Mutating a minibinder against a gamma-butyrobetaine hydroxylase-like domain

The target is a gamma-butyrobetaine hydroxylase-like N-terminal domain-containing protein from unclassified Acidobacteriota.

Target sequence: MPDPRTEPVSVKVLLTTGEGVVIEWRDAHQSRYTFPYLREQCPCATCRERRAQGQSVVASRVRGDLPMYQEPARALRAEPVGHYAVHFDFSDGHGTGIYSFEYFRRICPCEECKAARKAQEE

Starting binder sequence: SSRVERLVRRLIAIFAIFLGADFPTDLEEWVERESFREARENGFSDEEAREVARRVKERFRELKREKAS

Predicted structure:
């Protein structure tokens, strides 16, 4: 049987306002994600490797030695992938991440989901 | 046929999860393409897959209008 915790019943991708993504799940949980957070959590191989090495997944902008202001990431485009995932093109040019609904649930930033992940690590 | 109708119903239920989505311009076209692909992957003929895609796209449009009202 499908896991109701990772089965979406509604997916709102709020590109026009830049508010992010809201998913309602079959288990009645609601998850809210900002686009900067989704960019930080991109599941592609390059971003996973960078996070494993403690590196930022967003390239630093510099001019010579001077750090440049970096605007928070936004999704410029989004497209469903089958009925199991969403793909985003981000404002920093990054567009290689495919976020499955299982992955969305795994990275849900709410306190309940964070606590559940922490308990499972032990 | 009834197997076309069953797939159409299934795909509508699946894609309904995106009715509230603010995708920029082509969600209805994406629904059409994905319905065609799903039908072909399930062994439907090209003609049947086009019919599935057409019916799912039309129903998706209707549901979007109903939700917007």
């Amino acid at each position: 049987m499908p896991d109701p915790r990772t089965e979406p019943v509604s997916v709102k991708v709020l590109l026009t306002t830049g508010e992010g993504v809201v998913i309602e799940w079959r288990d009645a949980h609601q998850s809210r994600y900002t686009f900067p957070y989704l960019r930080e959590q991109c599941p592609c191989a390059t971003c996973r490797e960078r996070r494993a090495q403690g590196q930022s997944v967003v390239a630093s902008r510099v001019r010579g030695d001077l750090p440049m202001y970096q605007e928070p990431a936004r999704a410029l485009r989004a497209e469903p992938v089958g009925h199991y995932a969403v793909h985003f093109d981000f404002s920093d040019g990054h567009g290689t991440g495919i976020y499955s609904f299982e992955y969305f649930r795994r990275i849900c930033p709410c306190e309940e989901c964070k606590a559940a992940r922490k308990a499972q690590e032990e | 046929s009834s197997r076309v109708e069953r797939l159409v119903r299934r795909l509508i239920a699946i894609f309904a999860i995106f009715l509230g989505a603010d995708f920029p311009t082509d969600l209805e076209e994406w629904v059409e393409r994905e319905s065609f692909r799903e039908a072909r992957e399930n062994g439907f003929s090209d003609e049947e897959a086009r019919e599935v895609a057409r019916r799912v796209k039309e129903r998706f449009r209707e549901l979007k209008r109903e939700k917007a009202s």

All structures and changes in binding described here come from computational prediction, and none has been measured.

Trial 1 makes I17N in the binder's first helix and G20E in the loop that follows, and the mutant is a poorer predicted binder than the starting design. Neither can be placed reliably on the target, so contacts offer no explanation. Asparagine gives up hydrophobic surface and glutamate restricts a flexible backbone, and either might be costly. The starting design stays as the current lead.

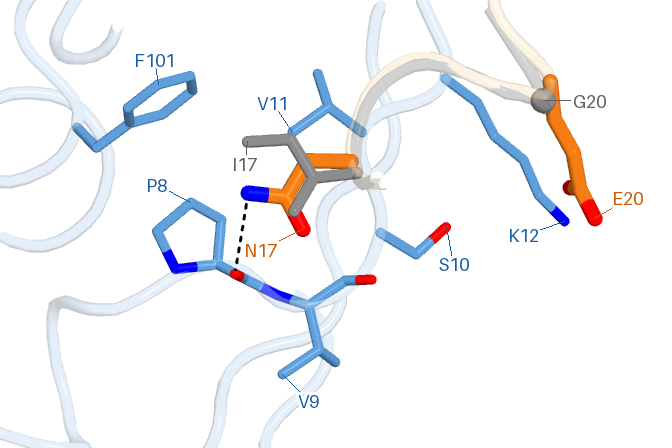
I17N and G20E near target Val9, Val11 and Phe101, with old side chains in gray, new ones in orange and target residues in blue. The close-ups each come from a single predicted structure, whose polar contacts are dashed; the text goes by what most predictions agree on, which may be fewer bonds.

Trial 2 combines A21H and F23L, both in the binder's loop, and ranks lower. A small methyl group becomes a polar ring, while an aromatic ring becomes a branched aliphatic chain. The binding mode is still uncertain, and neither mutation can be singled out.

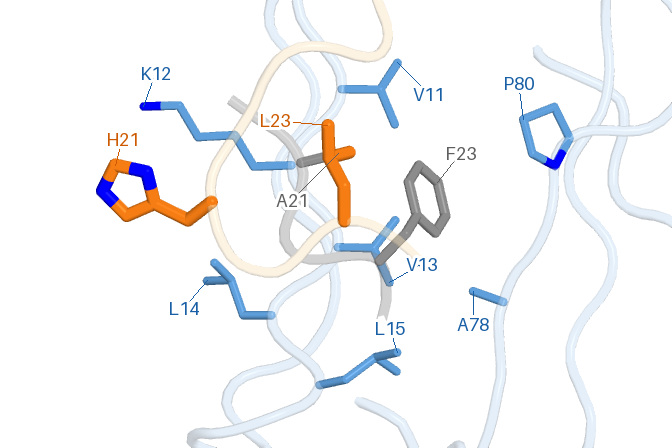
A21H and F23L with target Lys12, Val13, Leu15 and Pro80.

In trial 3, F23W in the loop and W30Y in the second helix leave predicted affinity about the same. Both positions stay aromatic, which may make these mild substitutions, although opposing effects could also cancel. No dependable interface emerges, and the pair is dropped.

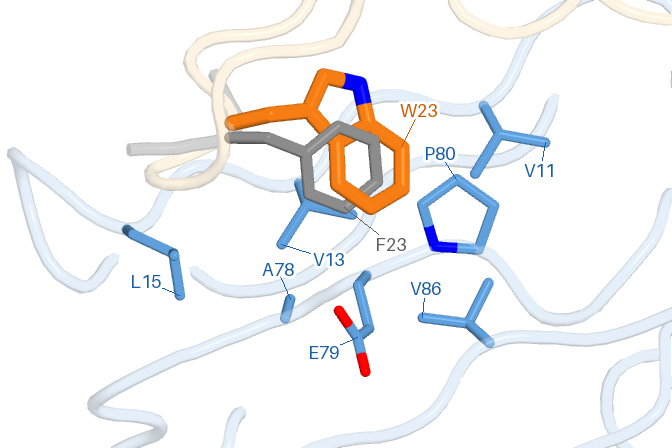
F23W with target Val13, Ala78, Pro80 and Val86.

Trial 4 tests A21M alone, and predicted binding is essentially unchanged. Methionine offers a longer, flexible nonpolar side chain, but the binder still has no settled position on the target. Ala21 is retained.

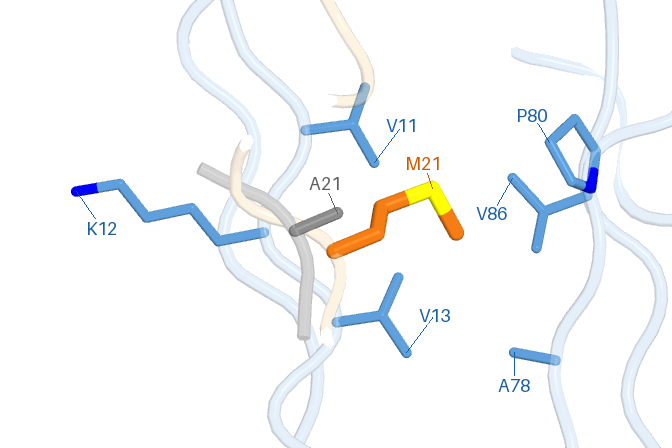
A21M with target Val11, Lys12 and Val13.

With F18E in the first helix and F23I in the loop, the trial 5 mutant is predicted to bind more weakly. Both phenylalanine rings are removed, and one gives way to a negative charge. Lost nonpolar surface is a plausible cause, but there are no trustworthy contacts to check it against.

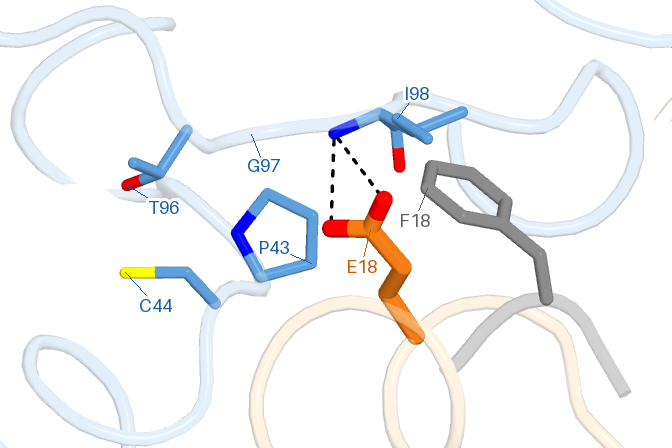
F18E with target Pro43, Cys44 and Ile98, the old binder laid onto the new pose.

Trial 6 changes the same positions with F18W and F23Y, and ranks about level with the current lead. Set beside trial 5, this suggests that aromatic replacements are better tolerated at one or both sites. The placement remains unresolved, and the mutations are not kept.

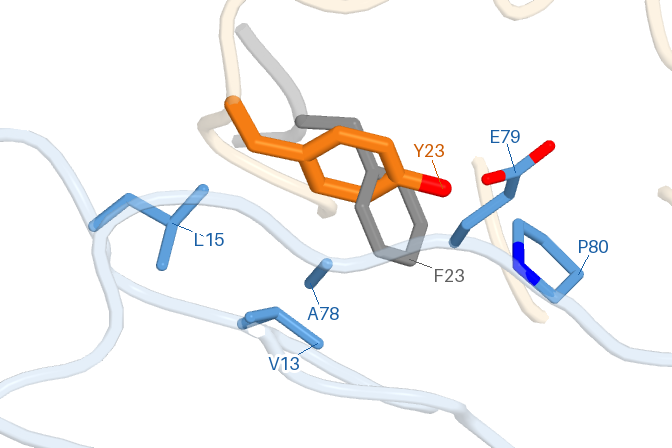
F23Y with target Val13, Leu15 and Pro80.

Trial 7 introduces E34Q in the second helix, with little effect on predicted affinity. Glutamine preserves the length of glutamate while removing its charge. That charge appears unimportant here, though the complex is again too uncertain to interpret.

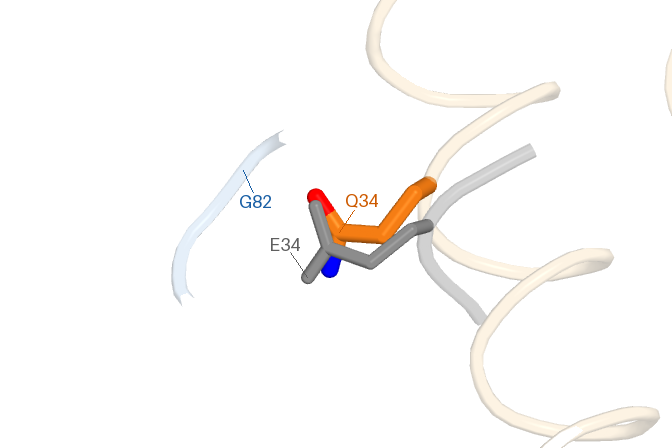
E34Q beside target Gly82.

Trial 8 pairs W30L with E34D, and predicted affinity falls. The second helix loses a broad indole ring, and its acidic side chain at position 34 is shortened. Neither version has a well-defined interface to explain the drop.

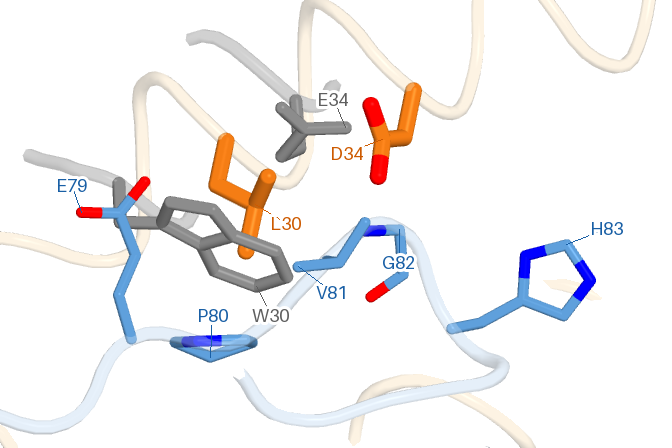
W30L and E34D with target Glu79, Pro80 and Gly82.

The loop mutation D22L, in trial 9, gives a poorer predicted binder. Aspartate can accept hydrogen bonds and often stabilizes turns, whereas the leucine side chain cannot hydrogen bond. Such a polar role may be what is lost, although no reliable contacts show it. The starting design is still the current lead.

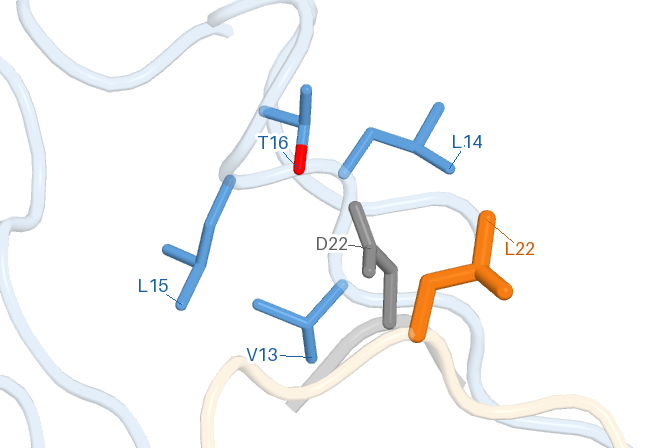
D22L with target Val13, Leu15 and Thr16.

Trial 10 makes I14A and F18Y in the first helix, and predicted binding is stronger. The binder now takes up a well-defined position. Its Ala14 rests against target His83, while its Tyr18 nestles among target Pro80, His83 and Phe101 and forms a hydrogen bond to the backbone of Gly82.

Tyrosine seems suited to this site because its ring can cover nonpolar surface while its hydroxyl reaches a polar backbone group. The smaller alanine may also let the helix approach more closely. The credit cannot be divided between them, and both pass into the new current lead.

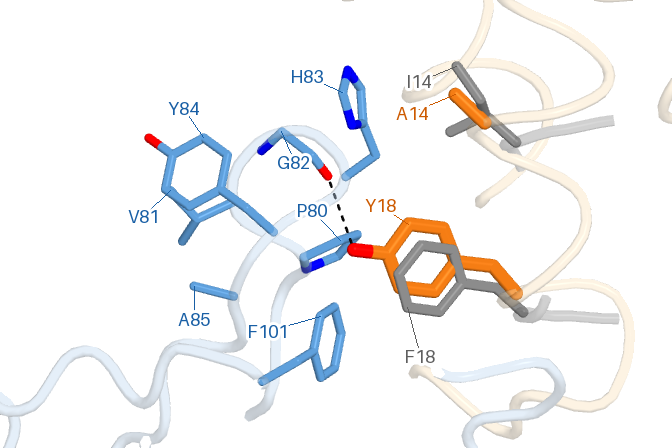
I14A and F18Y with target Pro80, Gly82, His83 and Phe101.

In trial 11, the reversion Y18F together with E38G in the second helix ranks lower. The binding mode becomes uncertain again. Phenylalanine keeps the ring but lacks the hydroxyl that bonds to target Gly82. Binder Glu38 only grazes target His83 in the current lead, yet glycine there could destabilize the helix, so the loss cannot be assigned to the hydroxyl alone.

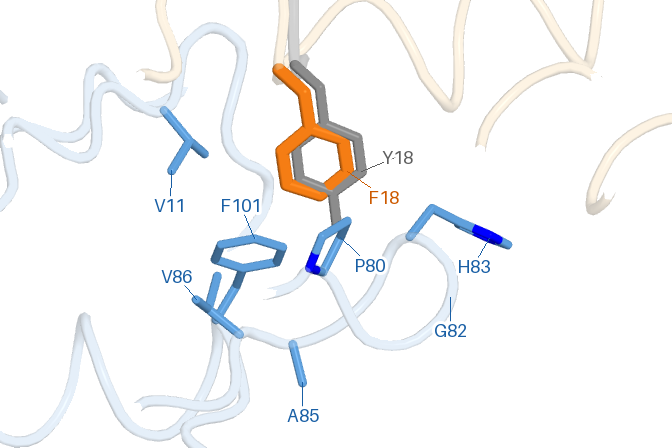
Y18F with target Pro80, Gly82, His83 and Phe101.

Trial 12 applies Y18L and F23L, and predicted affinity falls sharply. In the current lead, binder Phe23 lies across a largely nonpolar patch formed by target Val13, Ala78, Glu79, Pro80 and Val86, so Phe23 and Tyr18 both meet target Pro80. The double mutant has no dependable placement. Leucine is hydrophobic, but it probably cannot reproduce the broad, flat faces of these rings, and it cannot supply the hydrogen bond of Tyr18.

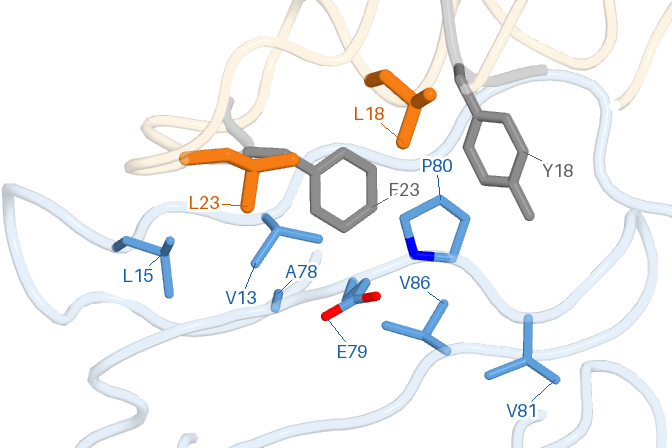
Y18L and F23L with target Val13, Ala78, Pro80 and Val86.

F15K and I17L, both in the first helix, make the trial 13 design a poorer predicted binder. Before mutation, binder Phe15 leans on target His83. Binder Ile17 fits against target Pro8, Val9, Val11 and Phe101, and its backbone hydrogen bonds with that of Val11. Afterward the interface is no longer reliably defined. A charged lysine may be a poor substitute for the ring, or leucine's different branching may fit the site less well. Both original residues stay.

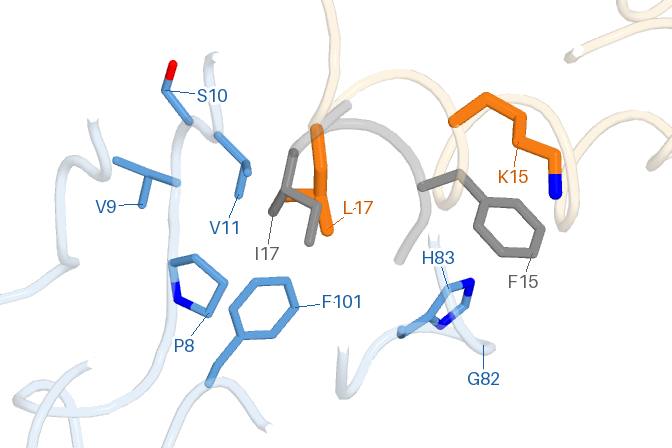
F15K and I17L with target Val9, Val11, His83 and Phe101.

Trial 14 makes the single loop mutation T25I, and the design is predicted to bind much more tightly. Binder Thr25 only brushes target Glu79, whereas Ile25 sits against target Pro80, and binder Leu27 gives up its own contact with that proline. Isoleucine keeps threonine's beta branching but is larger and has no hydroxyl, which should suit a nonpolar proline ring. This modest exchange of contacts hardly explains so large a gain, and a change in the loop's preferred shape may contribute. The mutant becomes the current lead.

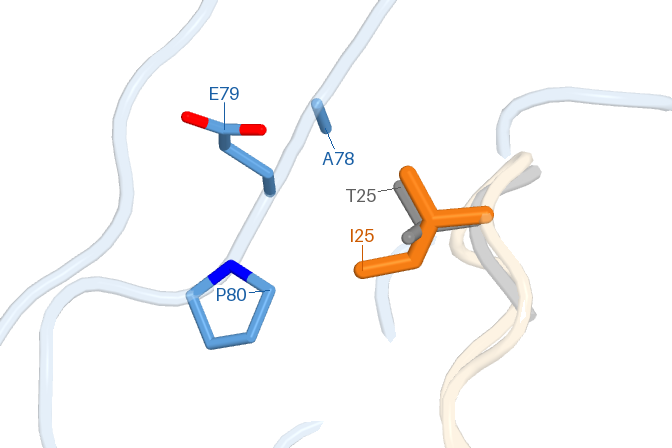
T25I with target Ala78, Glu79 and Pro80.

Trial 15 combines P24G in the loop with E34D in the second helix, and predicted affinity rises. Both sites themselves lose contact: binder Pro24 lies against target Leu15 and binder Glu34 against target Gly82, but their smaller replacements scarcely reach those partners. Binder Ile25 also leaves target Pro80, so that contact is evidently not essential.

The gains appear elsewhere. Binder Asp22 forms a backbone-to-backbone hydrogen bond with target Leu15, and binder Trp30 now both rests against and hydrogen bonds to target Glu79. Exchanging rigid proline for glycine may allow the loop to settle differently. E34D also appears in the lower-ranking trial 8, with a different partner and background, so its own effect is unknown. Both mutations join the current lead.

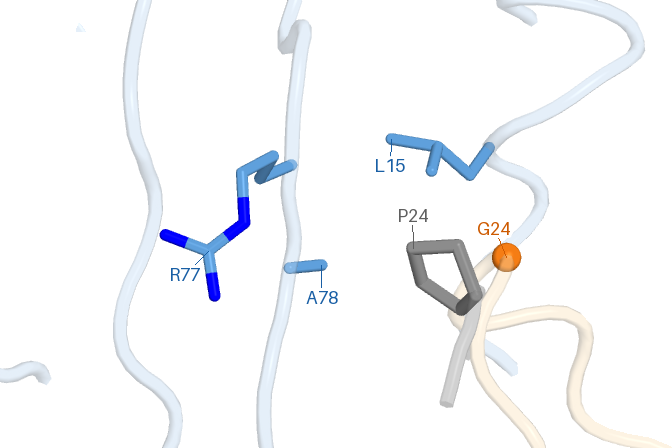
P24G with target Leu15, Arg77 and Ala78.

In trial 16, V56A in the third helix gives weaker predicted binding. Neither valine nor alanine here makes a lasting contact with the target, yet the interface shifts. Binder Trp30 trades its hydrogen bond to target Glu79 for one to the backbone of Pro80, and binder Glu38 loses its hydrogen bond to target His83. New contacts, a backbone hydrogen bond from binder Phe23 to target Ala78 and binder Ile25 against target Glu79, apparently do not compensate. Val56 may help hold the binder's helices in position, and it is retained.

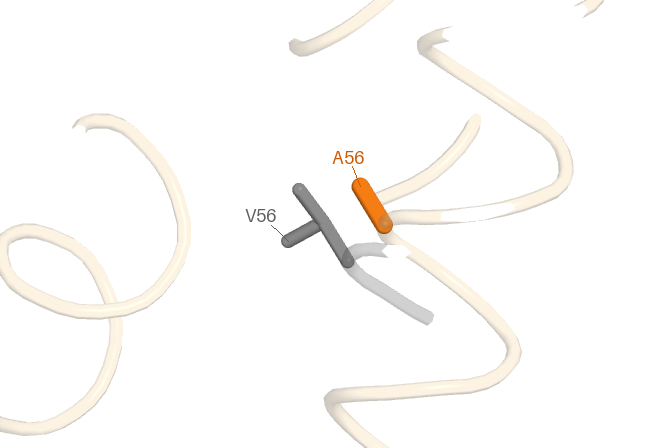
V56A, with no target residue close enough to be drawn.

Trial 17 makes Y18L and G24L, and the design ranks far lower. In the current lead, binder Tyr18 contacts target Val11, Pro80, His83 and Phe101 and bonds to the Gly82 backbone, while binder Gly24 just skims target Leu15. The mutant cannot be positioned with any certainty. Y18L is common to this large drop and that of trial 12, which points to the tyrosine, although leucine at position 24 could also crowd or constrain the loop.

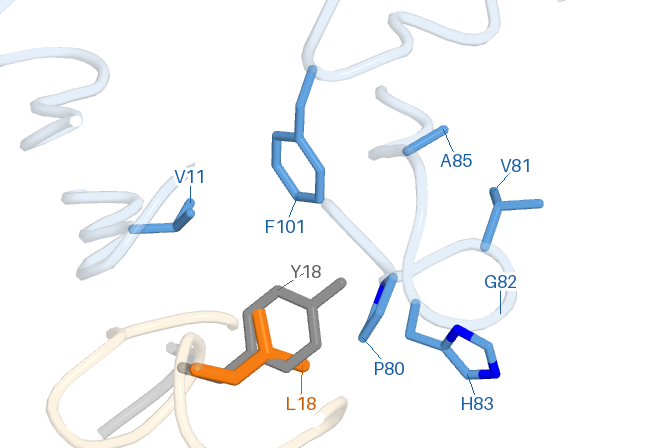
Y18L with target Val11, Pro80, Gly82, His83 and Phe101.

The best design overall is that of trial 15, carrying I14A, F18Y, P24G, T25I and E34D. It is predicted to bind far more tightly than the starting design, through a confidently modelled interface.

Final binder sequence: SSRVERLVRRLIAAFAIYLGADFGIDLEEWVERDSFREARENGFSDEEAREVARRVKERFRELKREKAS

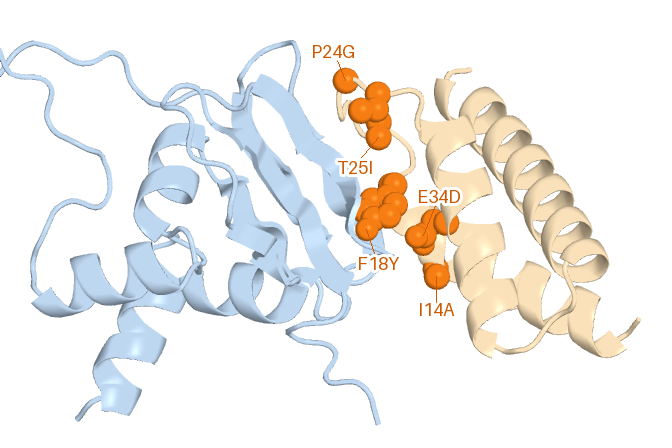
The whole final complex, with the target in pale blue, the binder in pale orange and side chains that differ from the start as orange spheres.

Against this target, the predictions favor a binder that covers the nonpolar surface around Pro80 and hydrogen bonds along its edges. At binder position 18 they favor tyrosine, with its ring among target Val11, Pro80, His83 and Phe101 and its hydroxyl available to the Gly82 backbone. An aromatic ring at position 23 covers target Val13, Ala78 and Val86, while Ile17 supplies a branched hydrophobic group beside target Val9, Val11 and Phe101. Small Ala14 and aromatic Phe15 meet target His83. Much of this evidence comes from paired mutations, so the individual preferences are inferences.

Around that center, the favored design uses Asp22 to bond with the backbones of target Val13, Leu15 and Thr16 and with the Thr16 side chain. Binder Trp30 lies along target Glu79, Pro80 and Gly82 and bonds to Glu79, and binder Glu38 bonds to target His83. In the binder's loop, isoleucine at position 25 gives the clearest single gain in predicted affinity, and glycine at position 24 is favored in combination with Asp34.

The predictions argue against replacing the rings at binder positions 15, 18, 23 and 30 with aliphatic or charged side chains, and against leucine in place of Asp22. They also discourage trimming Val56 to alanine, even though it makes no steady contact with the target.